The starting design was a 118-residue nanobody that sat against its target, a CVNH domain-containing protein from Rhizobiaceae, using all three CDRs and part of its framework. All structures and outcomes described here were computed, and none was measured in an experiment. Residues are numbered sequentially along each chain as shown, without an antibody numbering scheme.

Target sequence: MRSLALFAACGCVSGVSIAAPTFLDGAYGNAEGCIYAKTGESSGADAFFLLNDEGITTATAYCQFEGTAAKTASGFSIRTRCDAEGEVGPKETVALDRSAMGYTIRFNDGTTWGPLSQCRR

Starting nanobody: QVQLVESGGGLVQPGGSLRLSCAASGFTFSSGRMIWVRQAPGKGPEWIAYINLQGKAYRDDSTKGRFTISRDNAKNTLYLQMTSLKPEDTALYYCARYDLSGLVRYYRGPGTQVTVSS

Structure prediction before any mutation:
């Protein structure tokens, strides 16, 4: 009867997790948005913006990201729908443009929010 | 005051066509983002079509190109052209102004009923 010397492939690579990738390196916001990210409490300011991997939070709305962010020359693009006050918004692809000051969110008609700085954790 | 009044709904047979109108006042219409939304009984609201500040139109994939949004700035009127209507298109249809300038806000009309039935 044959003996079988089984060579286990000993390529011990530290397992890279295949968990859902984050595409941003943290949360981004204006001053009020970054306070919300840290404390979970809104100040009530009208100029509240918080950007993370899940979407964009404002004082009146949540803009949920849908699907996977696509890499672009200036950052990312991702499908987004902003819902507010019981109303649904249209789906559109927004650009998240990186600069030294953080991210600027750019809508299809050129409307922008930002620049939003990286929040300290 | 933003005021939006829809018209053009009614009863139509499957396969038929309707054009909905939304008469707008109380804002500079040519600088408004406009959206059509529908709500069927027992369902949440569903966006249909959107026209942005540059006049570019978008529509939800679920209508498969059967609905077309347009605007006539000289008449302060938004339109939804609906074709190849199906019973599942039965809903209350309303237009809304969609504001992105620092706050996200919607200003909607009372809607017009569309009923598609044999």
């Amino acid at each position: 009867m044959r003996s079988l010397a089984l060579f286990a492939a000993c390529g011990c690579v530290s397992g890279v997790s295949i968990a859902a990738p984050t595409f941003l390196d943290g949360a981004y916001g204006n001053a009020e948005g970054c306070i919300y990210a840290k404390t979970g409490e809104s100040s009530g300011a009208d100029a509240f913006f918080l950007l993370n991997d899940e979407g964009i939070t404002t004082a009146t709305a949540y803009c949920q990201f849908e699907g996977t962010a696509a890499k672009t020359a200036s950052g990312f693009s991702i499908r987004t729908r902003c819902d507010a006050e019981g109303e649904v918004g249209p789906k559109e692809t927004v650009a998240l443009d990186r600069s030294a000051m953080g991210y600027t969110i750019r809508f299809n008609d050129g409307t922008t929010w930002g620049p939003l700085s990286q929040c300290r954790r | 005051q933003v005021q939006l009044v829809e018209s053009g709904g009614g009863l139509v047979q499957p396969g038929g066509s309707l054009r909905l109108s939304c008469a707008a006042s109380g804002f500079t219409f040519s600088s408004g983002r406009m959206i059509w939304v529908r709500q069927a009984p027992g369902k949440g609201p569903e966006w249909i079509a959107y026209i942005n500040l540059q006049g570019k139109a978008y529509r939800d994939d679920s209508t498969k190109g059967r609905f077309t949004i347009s605007r006539d700035n000289a008449k302060n009127t938004l339109y939804l052209q609906m074709t190849s209507l199906k019973p599942e298109d039965t809903a209350l249809y309303y237009c809304a102004r969609y504001d992105l300038s620092g706050l996200v806000r919607y200003y909607r009309g009372p809607g017009t009923q569309v009923t598609v039935s044999s």

Much of the interface gathered around the target loop running from A84 to K91. Binder residues I35, W47, Y50 and Y98 surrounded the target's P90, while P45 of the framework rested on V88 and Y94 hydrogen-bonded to E87. Y106 of CDR3 lay along the same loop.

A second patch centered on the target's D109. R33 of CDR1 formed a salt bridge with it and a hydrogen bond to T111, while N52, L53 and Q54 of CDR2 closed around it and Y58 leaned on the adjacent target residue, N108. CDR3 covered a third patch, with L100 against the target's F107 and W113, L103 against D46 and T60, and V104 against A61, A84 and W113.

The first mutant, Y106L, was predicted to improve binding. The tyrosine had hydrogen-bonded to the backbone of the target's C82 and G89 and had lain against A84, E87, V88 and G89. Leucine kept only the contacts with E87 and V88, but elsewhere the binder's V37 reached V88 and its N52 gained a hydrogen bond to the target's N108. A buried hydroxyl must repay the cost of leaving water, so the lost hydrogen bonds may have been worth little, and a purely nonpolar side chain may have let the surfaces settle together. This mutant became the working design.

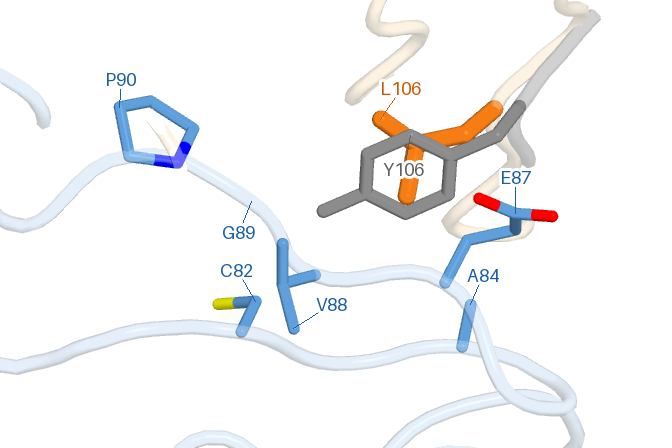
Y106L, with the old side chain in gray, the new one in orange, and target residues including C82, E87, V88 and G89 in blue. Each close-up shows one of several predicted models, with close polar atoms joined by dashes; a bond that most other predictions lack is treated as absent in the text.

Y98V was computed to be strongly unfavorable. Y98, in CDR3, had rested on the target's P90, and with valine in its place the nanobody had no reliable docked position. Aromatic rings stack well against proline, and a short, branched valine probably could not reach across the same space. The working design kept its tyrosine.

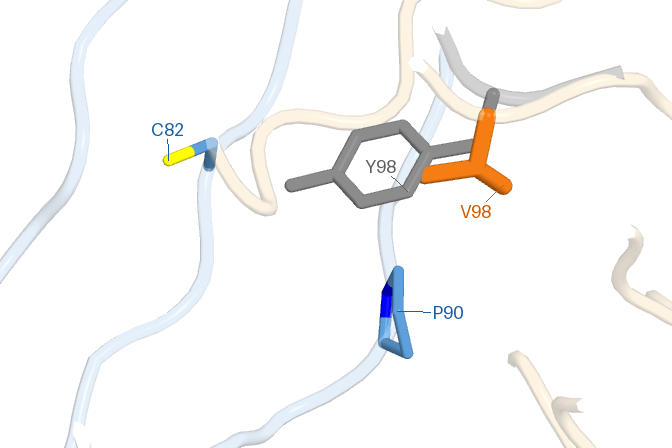
Y98V laid onto the earlier design's pose, with target residues C82 and P90.

For G102I, also in CDR3, the prediction was severely impaired binding, and the swap was set aside. The glycine had only grazed the target's F49, so there was little direct contact to lose, yet the mutant could not be placed on the target with any certainty. The contacts did not explain this. One possibility was that a bulky, branched side chain altered the shape of CDR3 in a way this version of the loop could not accommodate.

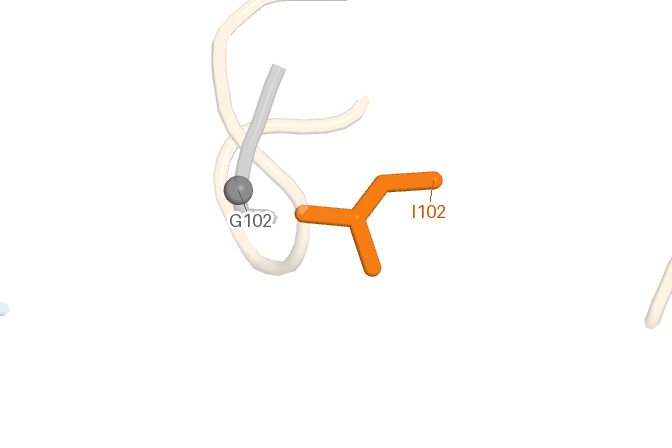
G102I, with no target residue close enough to be drawn.

R33K + V104I was predicted to impair binding sharply. The binder's R33 had linked D109 and T111 on the target, while V104 had fitted against A61 and W113 and made a backbone hydrogen bond with T60. Although both swaps were conservative, no dependable complex emerged. Lysine keeps the charge of arginine but lacks the broad, flat group that can bond to neighboring partners at once, and isoleucine adds a carbon where space may have been tight. Either could have been responsible, and neither was kept.

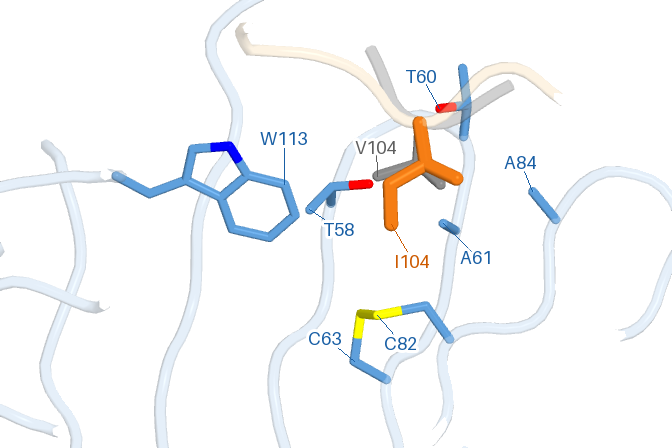
V104I among target residues including T60, A61, A84 and W113.

The CDR2 swap L53R was computed to be unfavorable. Leucine had lain against the target's D109 and made a backbone hydrogen bond with it. Arginine replaced these with a salt bridge to D109 and a hydrogen bond to T111, while the binder's I35 lost touch with G89. The new bonds looked attractive, but they went to the very partners R33 used. A second arginine may have competed for them and crowded positive charge into a small area, so the working design stayed with L53.

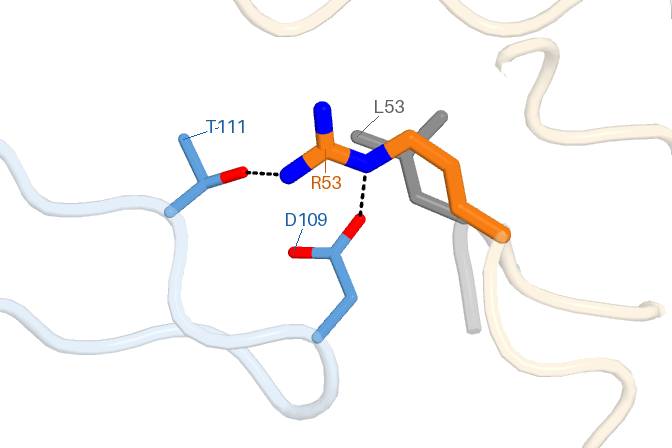
L53R beside target residues D109 and T111.

Binding was predicted to be greatly impaired by R33Y + Y98R, which was not carried forward. The pair removed the binder's charged partner for D109 along with an aromatic ring on P90, and left no trustworthy structure to inspect. The nanobody still had an arginine and a tyrosine, but in exchanged places, which plausibly mismatched both the acidic patch and the proline. The share of each swap could not be separated.

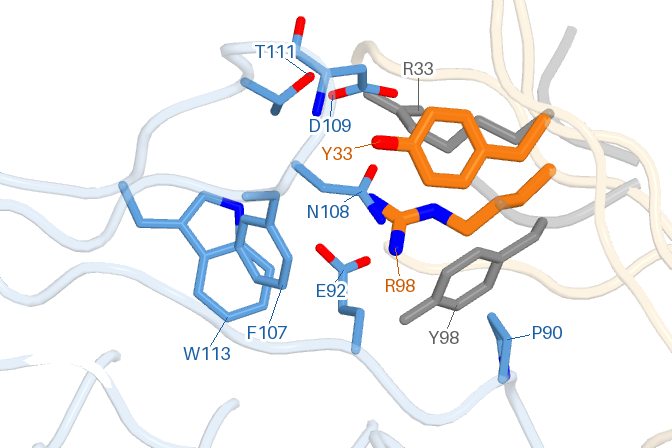
R33Y + Y98R laid onto the earlier design's pose, with target residues including P90, E92, D109 and T111.

Y50F, in CDR2, was computed to be highly unfavorable. Phenylalanine sat on the target's P90 just as tyrosine had, and the only contact lost was between the binder's Y58 and the target's N108. That modest change did not readily account for so large a penalty. Since the swap removed nothing but a hydroxyl, that group may have helped to position CDR2 or suited the polar surroundings of P90. Y50 remained in the working design.

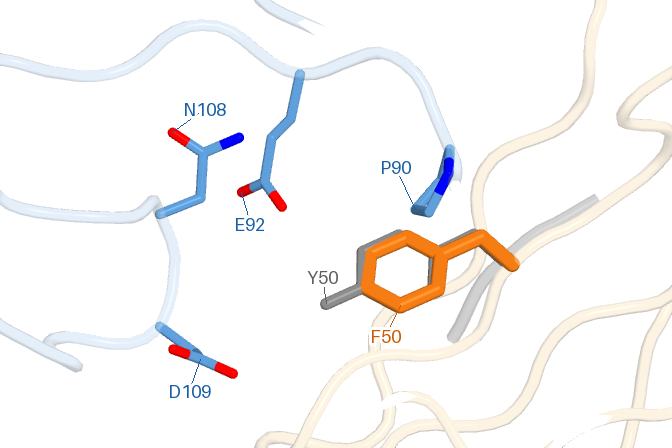
Y50F with target residues P90, E92, N108 and D109.

The mutant Y58H was predicted to impair binding by a wide margin and was dropped. Y58 of CDR2 had leaned on N108 in a target loop, and with histidine the arrangement of the two proteins became uncertain. A tyrosine ring offers a broad face to the flat amide of asparagine, and the smaller, more polar histidine may have covered it poorly.

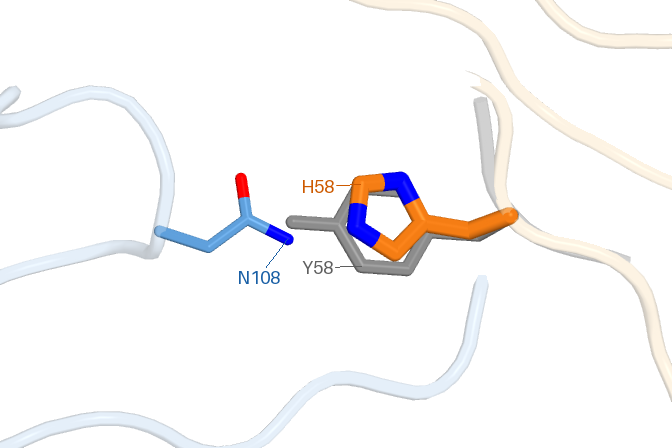
Y58H laid onto the earlier design's pose, next to target residue N108.

L53T + Q54G was computed to be very unfavorable. Both CDR2 residues had pressed against the target's D109 and hydrogen-bonded with it, Q54 by reaching its backbone. Afterward, threonine only brushed D109 and glycine made no lasting contact with the target. The binder's N52 also lost its hydrogen bond to N108, and I35 came away from G89. The pair appeared to loosen the hold of CDR2 on this loop, though neither swap could be blamed individually, and the working design was left as it was.

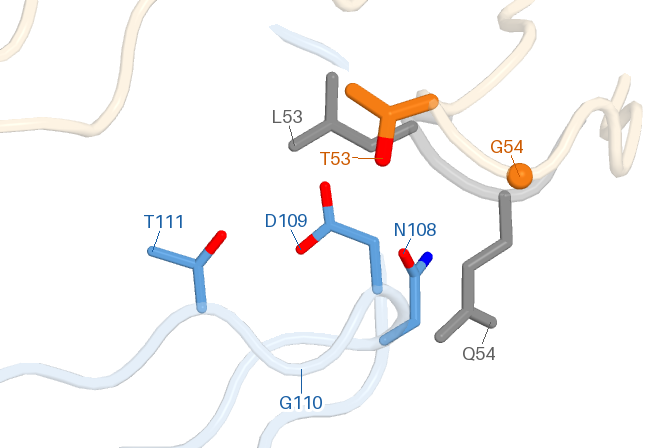
L53T + Q54G with target residues N108, D109, G110 and T111.

L103G left predicted binding essentially unchanged. The CDR3 leucine had rested on the target's D46 and T60, whereas glycine made only glancing contact with F49, T58 and W113. The binder's V104 picked up a contact with C82, and I35 again lost G89, which suggested that this particular loss was not costly in itself. Either the leucine contributed little or a small rearrangement made up for its absence. The working design retained L103.

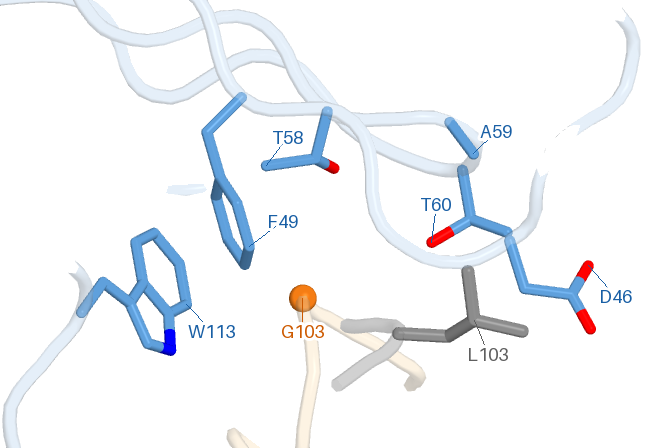
L103G with target residues including D46, F49, T58, T60 and W113.

With Q54K + L100T, binding was predicted to be heavily impaired. Q54 had hydrogen-bonded to the backbone of the target's D109, and L100 had nestled against F107 and W113 while making a backbone hydrogen bond with the latter. The mutant gave no convincing bound structure. Threonine is shorter and more polar than leucine and probably suited those aromatic rings poorly, while lysine could not be assumed to replace an amide merely because an aspartate lay nearby. The two effects were not separated, and both swaps were discarded.

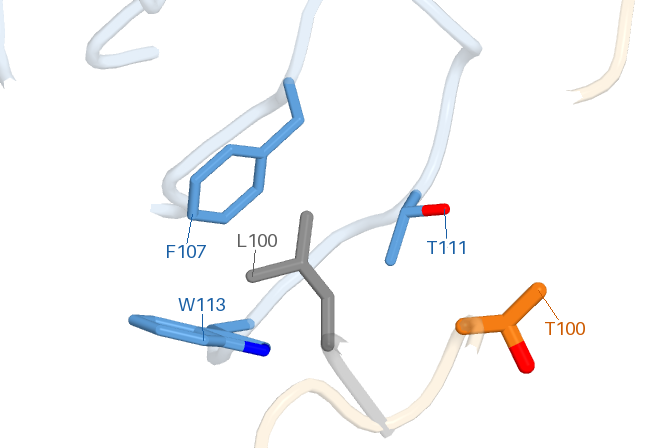
L100T laid onto the earlier design's pose, with target residues F107, T111 and W113.

L106S was computed to be strongly unfavorable, so the leucine stayed. It had lain against the target's E87 and V88, and with serine the nanobody found no well-defined seat. This argued against reading the earlier gain from Y106L as a simple preference for smaller residues. More likely the position needed substantial nonpolar surface, which serine could not supply.

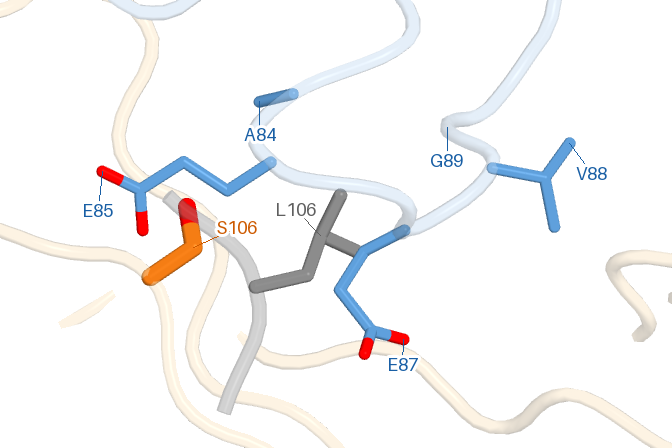
L106S beside target residues A84, E85, E87, V88 and G89.

R33Q + Y50G was predicted to impair binding severely. Glutamine removed the charge that had paired with the target's D109, and glycine removed the whole ring that had rested on P90. No reliable complex was obtained, and the pair was rejected. The result agreed with the sensitivity already seen at binder position 50, so it revealed little about R33Q on its own.

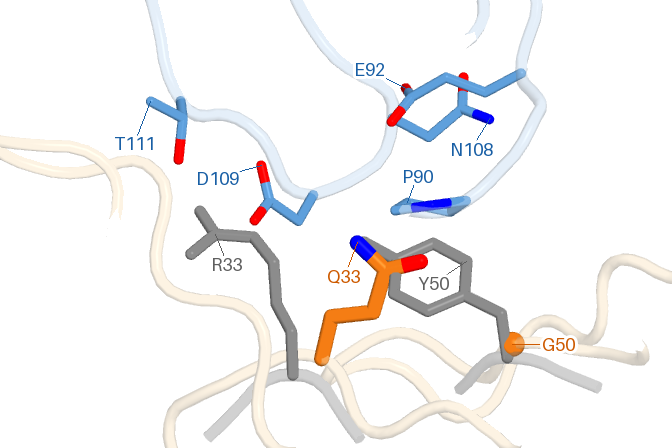
R33Q + Y50G with target residues including P90, N108, D109 and T111.

G102I + L106F was computed to be favorable and became the working design. Phenylalanine kept the leucine's contacts with the target's E87 and V88 and extended them to A84 and G89. Isoleucine settled against D46 and A47, where glycine had merely skimmed F49. In the binder's framework, Y94 added close contact with E87, while V37 moved off V88 and R108 moved off E87.

G102I had been strongly unfavorable alongside L106, so the phenylalanine was what distinguished the two outcomes. Its ring may have restored the reach of the original tyrosine without burying a hydroxyl, steadying CDR3 enough to accommodate I102. L106F was not tried alone, which left open whether the isoleucine helped or was simply tolerated.

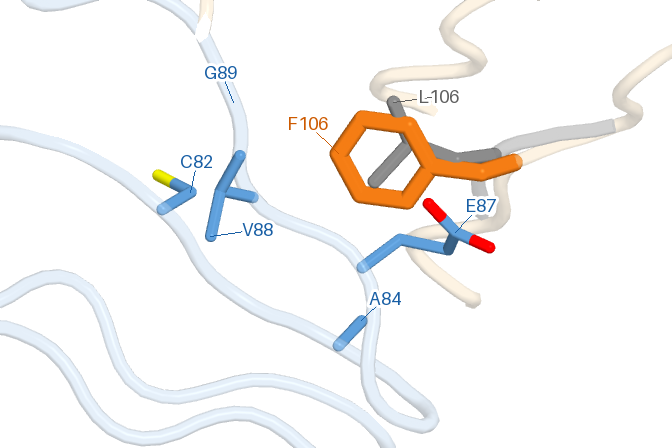
L106F with target residues C82, A84, E87, V88 and G89.

The CDR1 swap F29I was predicted to improve binding and was added to the working design. Neither phenylalanine nor isoleucine made persistent contact with the target, so the interface offered no explanation. This position commonly points into the body of a nanobody and supports CDR1, making an indirect effect on loop shape possible, though unproven.

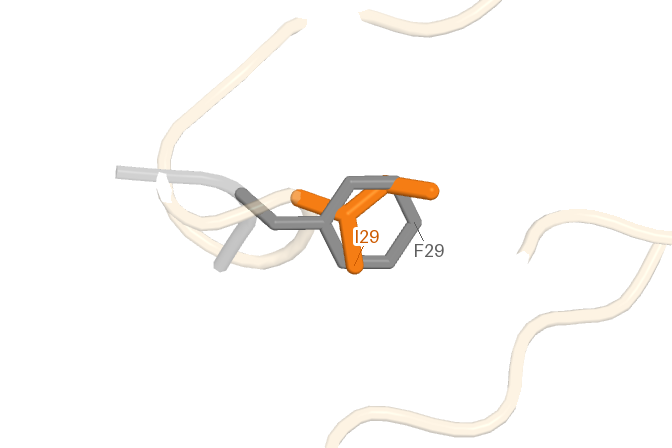
F29I, with no target residue near enough to be drawn.

Y98R on its own was computed to be highly unfavorable and was not adopted. The binder again lost the ring that had rested on the target's P90, and again its placement became uncertain. Both a short nonpolar residue and a long charged one had now fared poorly here, which pointed to a need for the flat shape of tyrosine.

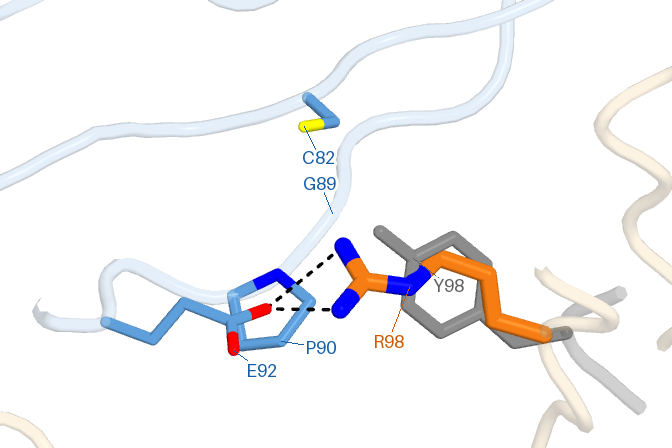
Y98R with target residues C82, G89, P90 and E92.

The best design of the series carried F29I + G102I + Y106F relative to the start, with position 106 having passed through leucine. Together these swaps were predicted to improve binding greatly, and the resulting interface was modelled with confidence.

Final nanobody: QVQLVESGGGLVQPGGSLRLSCAASGFTISSGRMIWVRQAPGKGPEWIAYINLQGKAYRDDSTKGRFTISRDNAKNTLYLQMTSLKPEDTALYYCARYDLSILVRFYRGPGTQVTVSS

In the final complex, F106 lay along the target's A84, E87, V88 and G89, I102 joined L103 against D46, and N52 held its hydrogen bond to N108. The original contacts around P90, D109 and W113 remained.

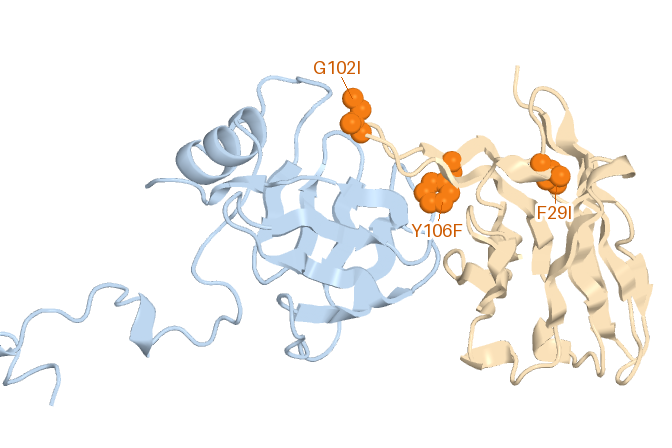
The whole final complex, with the target in pale blue, the binder in pale orange and the side chains that differ from the start as orange spheres.

Overall, the predictions favored a binder that covered the target's A84 to K91 loop with aromatic and nonpolar side chains. That meant tyrosine at binder positions 50 and 98 against P90, including the hydroxyl at 50, and leucine or phenylalanine at 106, with phenylalanine preferred when 102 was isoleucine. I35, P45, W47 and Y94 also met this loop but were never varied. Around the target's N108 and D109, the predictions favored tyrosine at 58, a single arginine at 33, and the uncharged L53 and Q54. Near W113 they favored the nonpolar L100 and V104, although the evidence for positions 33, 54, 100 and 104 came only from paired swaps. Position 103 tolerated glycine, and isoleucine was preferred at 29, away from the interface. The changes they disfavored were replacing the tyrosines on P90 or N108, adding a second arginine at D109, trimming the CDR2 side chains around it, placing a small polar residue at 106, and combining I102 with L106.